Designing a minibinder against the ribosomal silencing factor RsfS

This site on RsfS, from the Bacteroidota/Chlorobiota group, mixes aromatic and aliphatic side chains with acidic ones across strands, helices and loops. A binder must cover the greasy parts without stranding polar groups away from water. All structures and binding outcomes here are computer predictions, not measurements.

Target sequence: MGRALKSRNKNSKELAKWCSKVAMDKLAKDIVLIDLTEIETAPADYFVLCSCDSDVQMRAIVEEVELRCKKEKVRKPRIEGYNSSYWILLDFFEVVFHIFYHQARKFYNIERLWSDGNFYKLSESGRMVAVRDKTKLLAELEQIGATEYGA

Starting binder: MEEVKKEFLKFLKENGKEDVFDFLVEELGFDPEEILKSYAMAKKFGVEKPFLTYLKYIVMRAKSR

Computed backbone of the complex, before any changes:
């Protein structure tokens, strides 16, 4: 019987990778995936995060997601903050896709808050590459902020 | 950090969300110092209200699982 038309037909990891590819295709930067499946109390199985240079780019990612959901018969996500200049969330239930304006991303510090998860970056070829040194990743984000403010 | 914690708890109370901090720490396992660092940074740049909106969303999502 037909289960093929629901968003749960993709496993949550495949859906997270799919979101990451949309971000990459729309030229978002600093694409990070957080595997939360080992955290029993986590609000989702995966978080996907990316940074954009403008709210136009942020909304373009949302529109592309909606278009591909229709083409691939994937359930559309709930959208939080569509008109925000800082942050948009696409809630697929098992995956939450965070789309940030680049300057605002450091203020929310999602990576630091969810540091118990397993982190991956997306390579130029679209492969998930494990982040083994989370401290280095977090310091790189802070260094960008510090440089911007004269540290 | 005790001063930042007092400020954050006051901020939460002013917004009717006194229980958010305890939920993040006790139920979601967040490091309380990391929450406070994020708040302090958000406040420094004037984005503490969007930060709270995110925390409320995360709490809501966790409760609905």
């Amino acid at each position: 019987m037909g289960r093929a038309l629901k968003s749960r037909n993709k496993n949550s990891k495949e859906l997270a990778k799919w979101c990451s590819k949309v971000a990459m295709d729309k030229l978002a930067k600093d694409i990070v995936l957080i595997d939360l499946t080992e955290i029993e109390t986590a609000p989702a199985d995966y978080f996907v995060l990316c940074s954009c240079d403008s709210d136009v780019q942020m909304r373009a990612i949302v529109e592309e997601v909606e278009l591909r959901c229709k083409k691939e018969k994937v359930r559309k996500p709930r959208i939080e903050g569509y008109n925000s200049s800082y942050w948009i969330l696409l809630d697929f239930f098992e995956v939450v896709f965070h789309i940030f304006y680049h300057q605002a991303r450091k203020f929310y510090n999602i990576e630091r808050l969810w540091s118990d998860g397993n982190f991956y970056k997306l390579s130029e070829s679209g492969r998930m590459v494990a982040v083994r040194d989370k401290t280095k990743l977090l310091a790189e984000l802070e260094q960008i902020g510090a440089t911007e403010y004269g540290a | 950090m005790e001063e930042v914690k007092k400020e954050f708890l006051k901020f939460l109370k002013e917004n009717g969300k006194e229980d958010v901090f305890d939920f993040l720490v006790e139920e979601l396992g967040f490091d309380p110092e990391e929450i406070l660092k994020s708040y302090a940074m958000a406040k420094k740049f004037g984005v503490e209200k969007p930060f709270l909106t995110y925390l409320k969303y995360i709490v809501m999502r966790a409760k609905s699982r």

The binder meets the target through its third and fourth helices. Mutations are always in the binder, and each mutant is compared with the template, the best design so far.

Problem: What does S38N/Y54V do to the starting design?

Solution: Computed binding goes down, and the mutant has no reliable pose. Binder Ser38 only grazes the target, whereas Tyr54 rests on target Trp87 and Ile110. Valine is probably too short to replace that ring, though either mutation could be responsible.

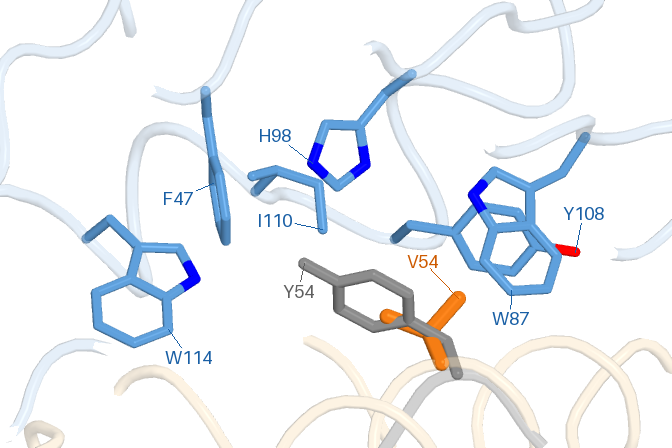
Y54V overlaid on the earlier pose near target Trp87 and Ile110, with the old side chain gray, the new one orange and target residues blue. In every panel, a dashed line is a polar contact in that particular model; the text counts only contacts that most of the models share.

Problem: How does I35Q/F45N, in helix 3, fare?

Solution: It gives a predicted loss, with no dependable pose. Binder Ile35 has no stable target contact, while Phe45 lies against target Tyr149. Asparagine may lack the reach needed there, or losing isoleucine may weaken the binder's own fold.

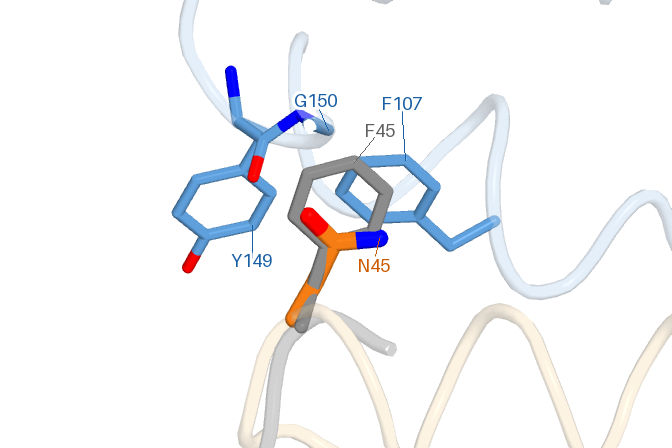
F45N with target Phe107, Tyr149 and Gly150.

Problem: What follows from S38Q/Y57L?

Solution: Predicted affinity increases greatly, and this mutant becomes the template. The longer Gln38 lies on target Tyr108 and hydrogen-bonds to its backbone. Leu57 replaces tyrosine's hydrogen bond to target Asp91 with packing. The pose shifts, bringing binder Tyr54 onto target Phe47 and binder Ile58 onto target Trp114. The pair appears to seat the helices better.

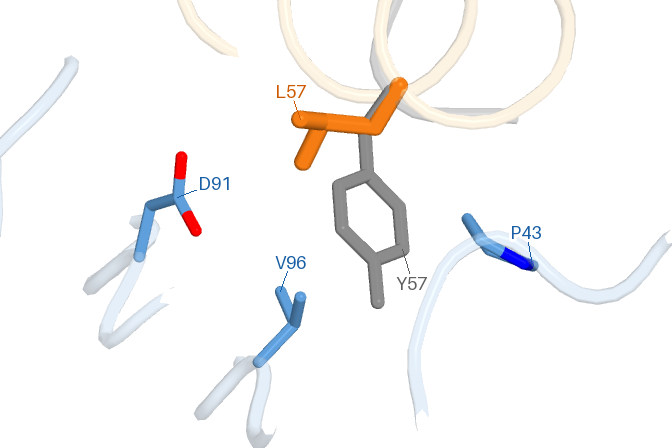
Y57L near target Pro43, Asp91 and Val96, with the old binder overlaid on the new pose.

Problem: Does F45Q/M60E help or hurt?

Solution: Computed binding goes up, and both mutations are carried forward. In the shifted pose, binder Phe45 sits on target Tyr86. Gln45 keeps that contact and adds a hydrogen bond to target Tyr108, a plausible source of the gain. Binder position 60 has no lasting target contact either way, though an indirect effect is possible.

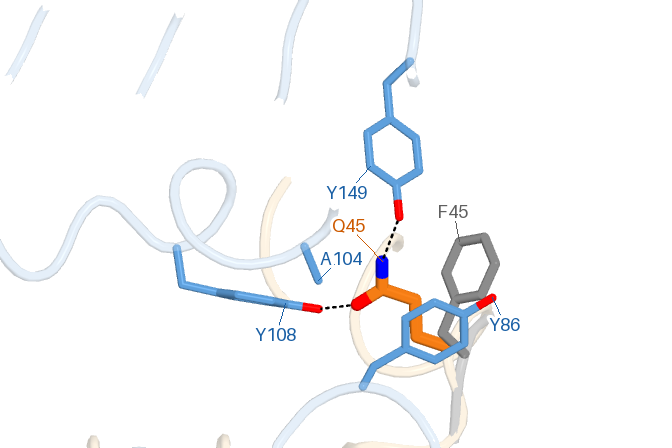
F45Q with target Tyr86, Ala104, Tyr108 and Tyr149.

Problem: What is the effect of V47Q/R65K?

Solution: The result is a large predicted loss. Gln47 hydrogen-bonds to target Ser84 but gives up valine's packing on target Trp87. Lys65 keeps arginine's bond to the target backbone at Glu40 but not at Ala42, and binder Glu34 loses its bond to target Asn109. The new polar contact apparently cannot repay these losses.

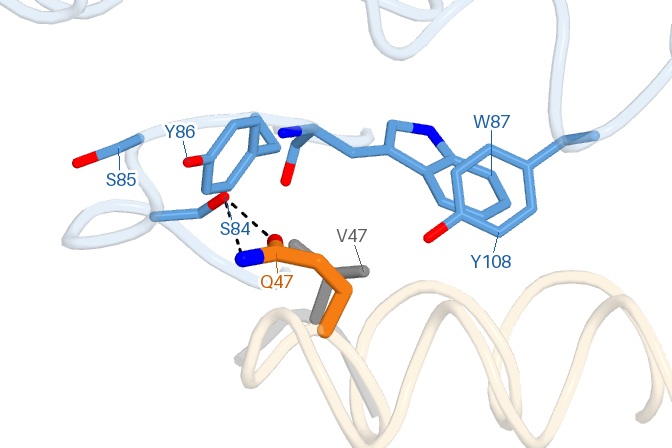
V47Q with target Ser84, Tyr86 and Trp87.

Problem: How does Q45L/L57W compare with the template?

Solution: Predicted affinity decreases sharply, and no trustworthy pose emerges. Leucine cannot make binder Gln45's hydrogen bond to target Tyr108, and tryptophan may crowd the space Leu57 occupies beside target Asp91.

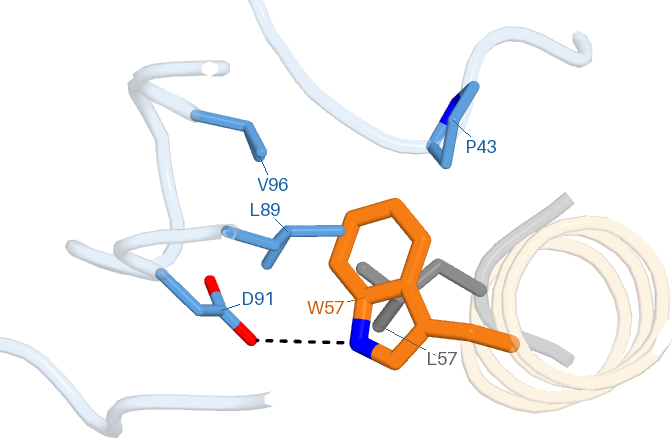
L57W with target Pro43, Leu89, Asp91 and Val96.

Problem: What happens with A42E/Q45N?

Solution: Computed binding goes far down. Binder Ala42 nestles against target Tyr108 and bonds to it through its own backbone; Glu42 bonds to target Tyr86 instead. Asn45, shorter than glutamine, loses the Tyr108 bond and only brushes Tyr86. Together they seem to loosen the hold on Tyr108.

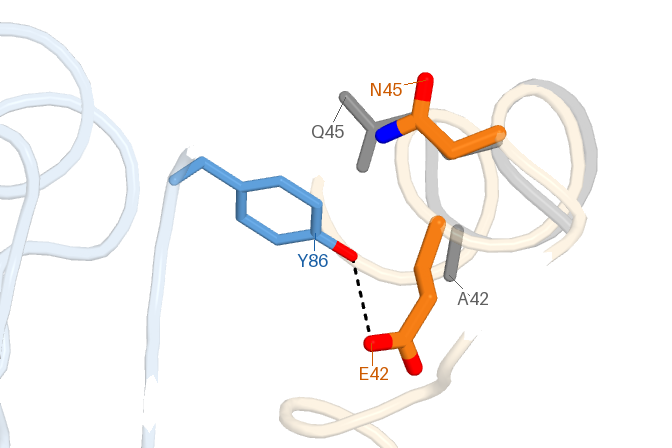
A42E/Q45N beside target Tyr86, with the old binder overlaid on the new pose.

Problem: Where does I58V/R61K, in helix 4, leave the design?

Solution: Predicted affinity decreases. Val58 keeps target Trp114 but loses target Pro43. Binder Arg61 bonds to the target backbone at Pro43 and Phe93 and forms a salt bridge with target Asp91. In a shifted pose, Lys61 turns to target Thr41 and Asp116. Charge alone may not replace arginine's broad hydrogen-bonding group.

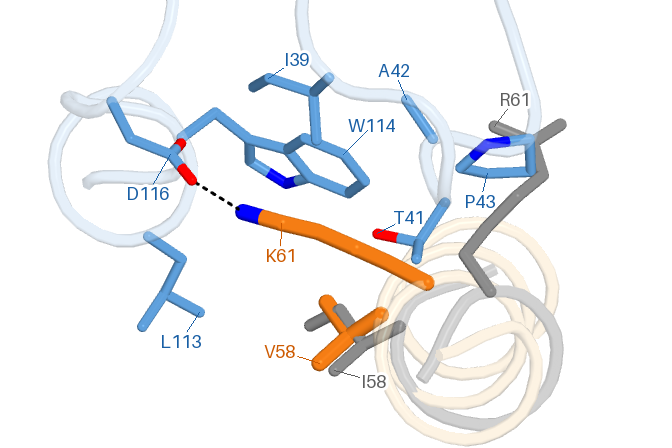
I58V/R61K near target Thr41, Pro43, Trp114 and Asp116, with the old binder overlaid on the new pose.

Problem: What does F51W/Y54L do?

Solution: A steep predicted loss follows, without a credible pose. Binder Phe51 sits against target Trp87 and Tyr108, where tryptophan may be too bulky. Binder Tyr54 now contacts target Phe47, Trp87, His98 and Ile110 and hydrogen-bonds to Trp114. Leucine offers neither its ring nor its hydroxyl.

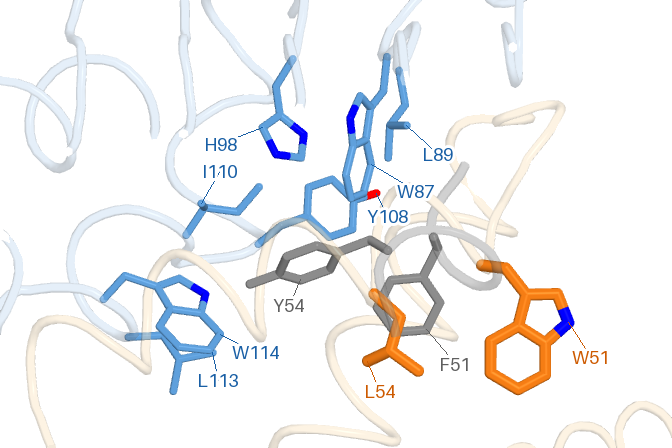
F51W/Y54L overlaid on the earlier pose near target Trp87, His98, Tyr108 and Trp114.

Problem: How does T53A/L57I fare?

Solution: Computed binding is essentially unchanged, and the template stays. Ala53 still touches target Glu80 but loses threonine's hydrogen bond to it and its contact with target Leu89. Ile57 adds target Pro43 and Val96 to the Asp91 contact. Both mutations may be mild, or their effects may cancel.

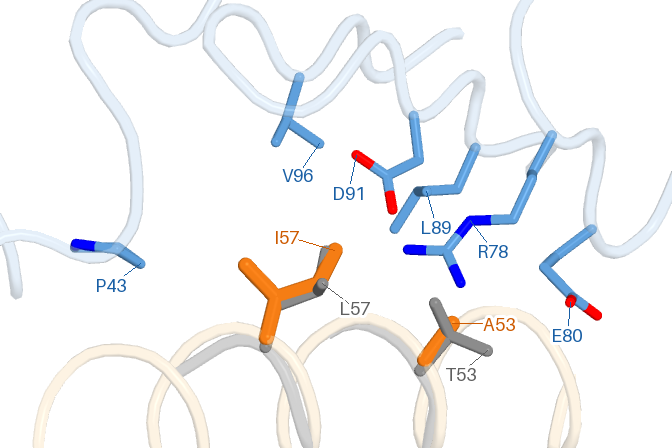
T53A/L57I with target Pro43, Glu80, Leu89, Asp91 and Val96.

Problem: What comes of F30E/A42Q?

Solution: Predicted affinity decreases greatly, and the pose is uncertain. Glu30 puts a charge in the binder loop where phenylalanine covers target Leu113. Gln42 adds bulk where alanine lies close against target Tyr108. As with A42E, crowding is plausible but not isolated.

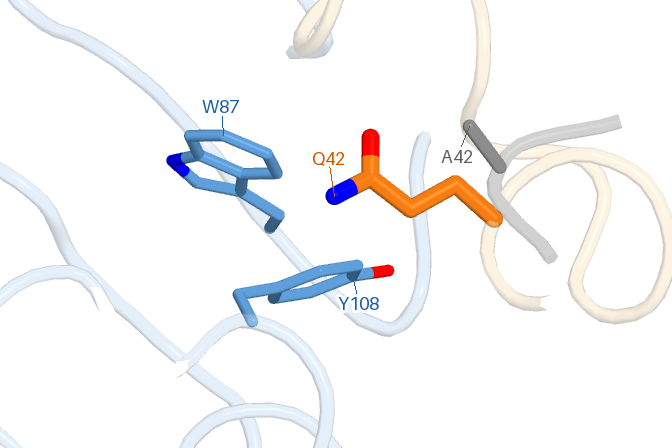
A42Q with target Trp87 and Tyr108.

Problem: What is the effect of K49Q/P50V?

Solution: This is a predicted gain, and the mutant becomes the template. Gln49 settles against target Glu80, which lysine scarcely reaches. Val50 keeps proline's contacts with target Glu80 and Trp87 and exchanges Gly81 for Leu89. Better hydrophobic cover of the strands may outweigh binder Val47's lost contact with target Tyr86.

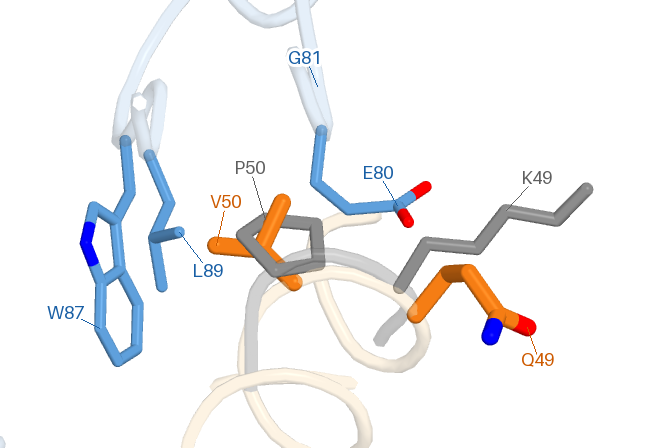
K49Q/P50V with target Glu80, Gly81, Trp87 and Leu89.

Problem: Does Y54I/I58V help or hurt?

Solution: Computed binding goes down heavily. Val58 keeps isoleucine's partners, but Ile54 touches only target Leu89 and His98, giving up tyrosine's wide packing and its bond to target Trp114. Binder Ala42 and Gln45 also lose their bonds to target Tyr108, suggesting that the ring helps position the whole interface.

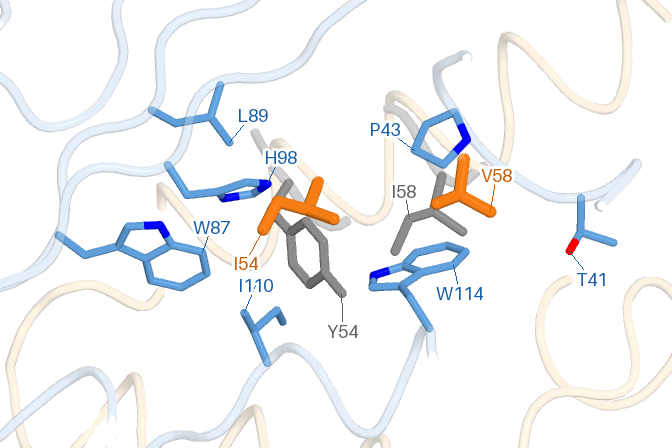
Y54I/I58V with target Pro43, Leu89, His98 and Trp114.

Problem: How does V47F/I58L compare with the template?

Solution: It brings a large predicted loss. Leu58 still meets target Pro43 and Trp114, and Phe47 extends valine's contact with target Trp87 to Tyr86 and Tyr108. However, binder Ala42 loses its packing on Tyr108, and binder Gln45 loses its bond there. The added ring may displace useful neighbors.

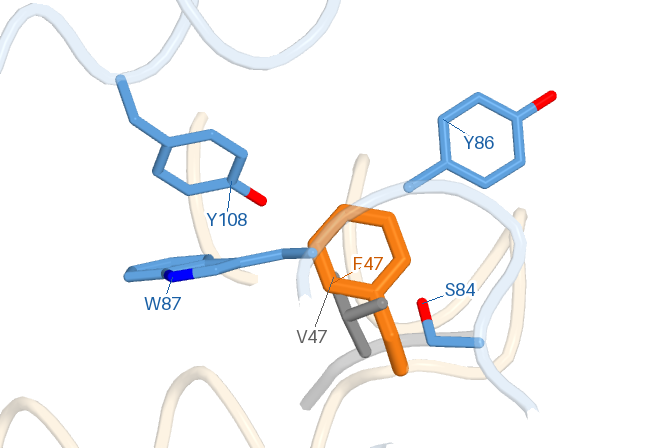
V47F with target Ser84, Tyr86, Trp87 and Tyr108.

Problem: What happens with M41H/R61M?

Solution: Predicted affinity decreases steeply. His41 keeps methionine's contact with target Phe107 and adds Tyr86 and Tyr108, but binder Gln45 loses its Tyr108 bond. Met61 touches target Ala42 and Pro43 without arginine's backbone bonds. As with lysine, that missing anchor is a likely contributor.

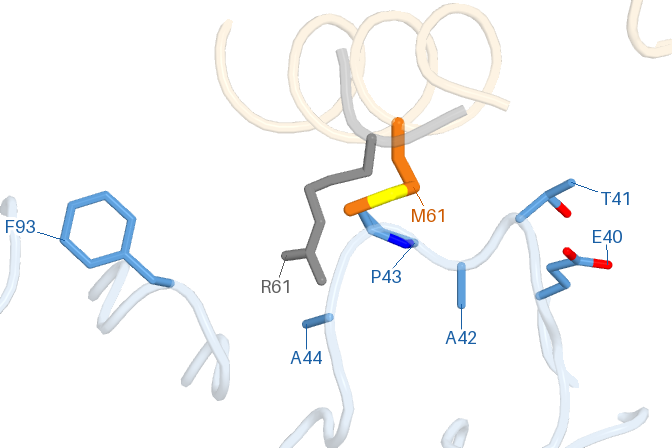
R61M with target Ala42, Pro43 and Phe93.

Problem: What does L57E/I58V do?

Solution: Computed binding goes down. Glu57 forms a salt bridge with target Arg78 but sits near target Asp91, where repulsion may cancel the benefit. Val58 keeps its partners, while binder Tyr54 loses target Ile110. I58V also appears in the much larger Y54I/I58V loss, which points to Y54I there.

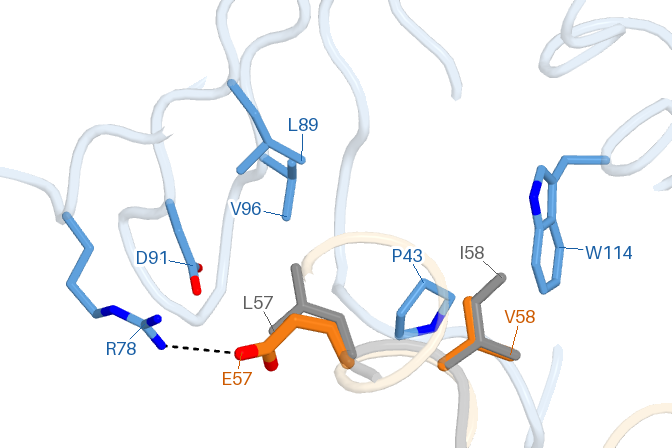
L57E/I58V with target Pro43, Arg78, Asp91 and Trp114.

Problem: How does F51M/I58Y fare?

Solution: The predicted loss is large. Met51 loses target Tyr108 and only skims target Trp87. Tyr58 keeps isoleucine's packing and hydrogen-bonds to target Trp114, but binder Tyr54 loses its own bond to that residue. Weaker packing at 51 and crowding at 58 could both contribute.

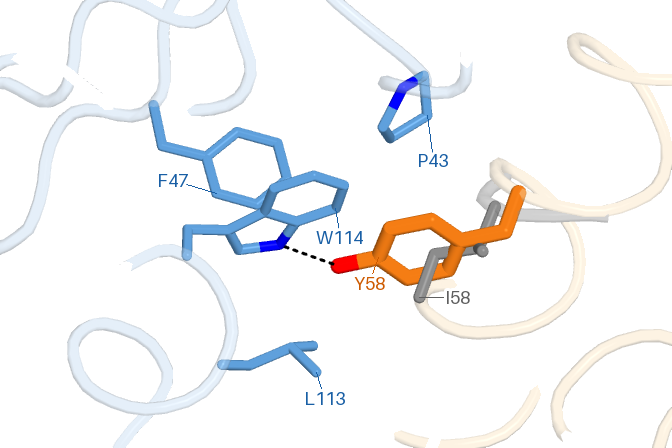
I58Y with target Pro43, Phe47, Leu113 and Trp114.

Problem: What follows from T53A/Y54L?

Solution: Computed binding goes far down. Ala53 again loses the bond to target Glu80. Leu54 touches target Trp87, Leu89 and His98 but loses Phe47, Ile110 and the Trp114 bond. Since T53A is tolerated alongside L57I, losing tyrosine is the likelier cause.

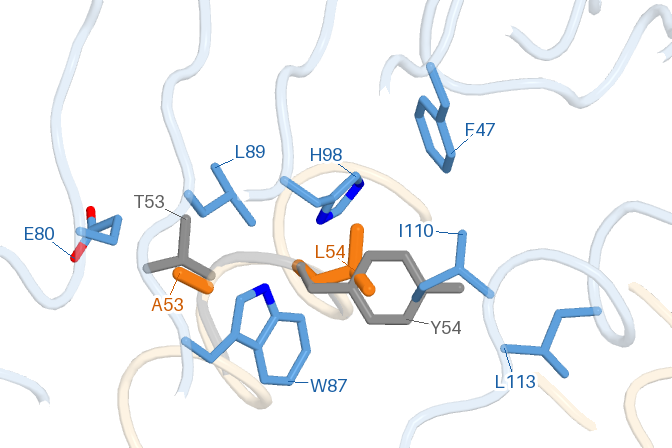
T53A/Y54L with target Phe47, Glu80, Trp87, Leu89, His98 and Ile110.

The best design carries S38Q/F45Q/K49Q/P50V/Y57L/M60E. Its interface is confidently modelled, and its predicted binding is far stronger than that of the start.

Final binder: MEEVKKEFLKFLKENGKEDVFDFLVEELGFDPEEILKQYAMAKKQGVEQVFLTYLKLIVERAKSR

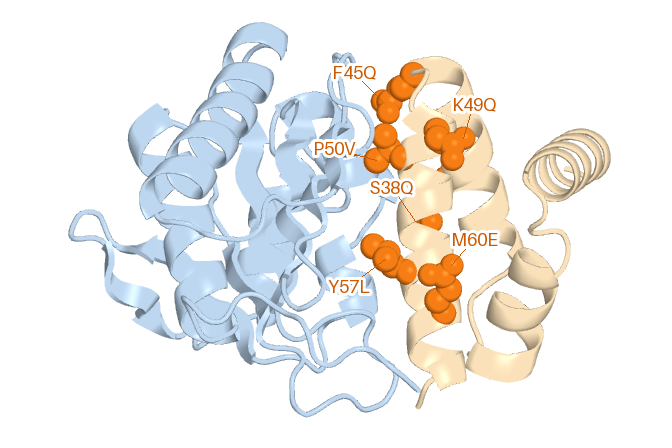
The final complex, with the target pale blue, the binder pale orange and side chains that differ from the start as orange spheres.

Because the mutations come in pairs, the needs of single positions are inferences. The predictions favor tyrosine at binder position 54, covering the hydrophobic patch around target Trp87 and Ile110 while bonding to Trp114. Around target Tyr108, they favor glutamines at binder 38 and 45 for reach and hydrogen bonding, a small alanine at 42 and phenylalanine at 51. Over the strands, they favor valines at binder 47 and 50, glutamine at 49 and leucine or isoleucine at 57. Binder Ile58 suits target Trp114, and binder Arg61 anchors the backbone of the target's loops.

The predictions disfavor aliphatic replacements for binder Tyr54, added bulk at 42, 47, 51 or 58, shortening binder Gln45, replacing binder Arg61, and negative charge beside target Asp91. New contacts tend not to pay when they cost the hydrogen bonds to target Tyr108.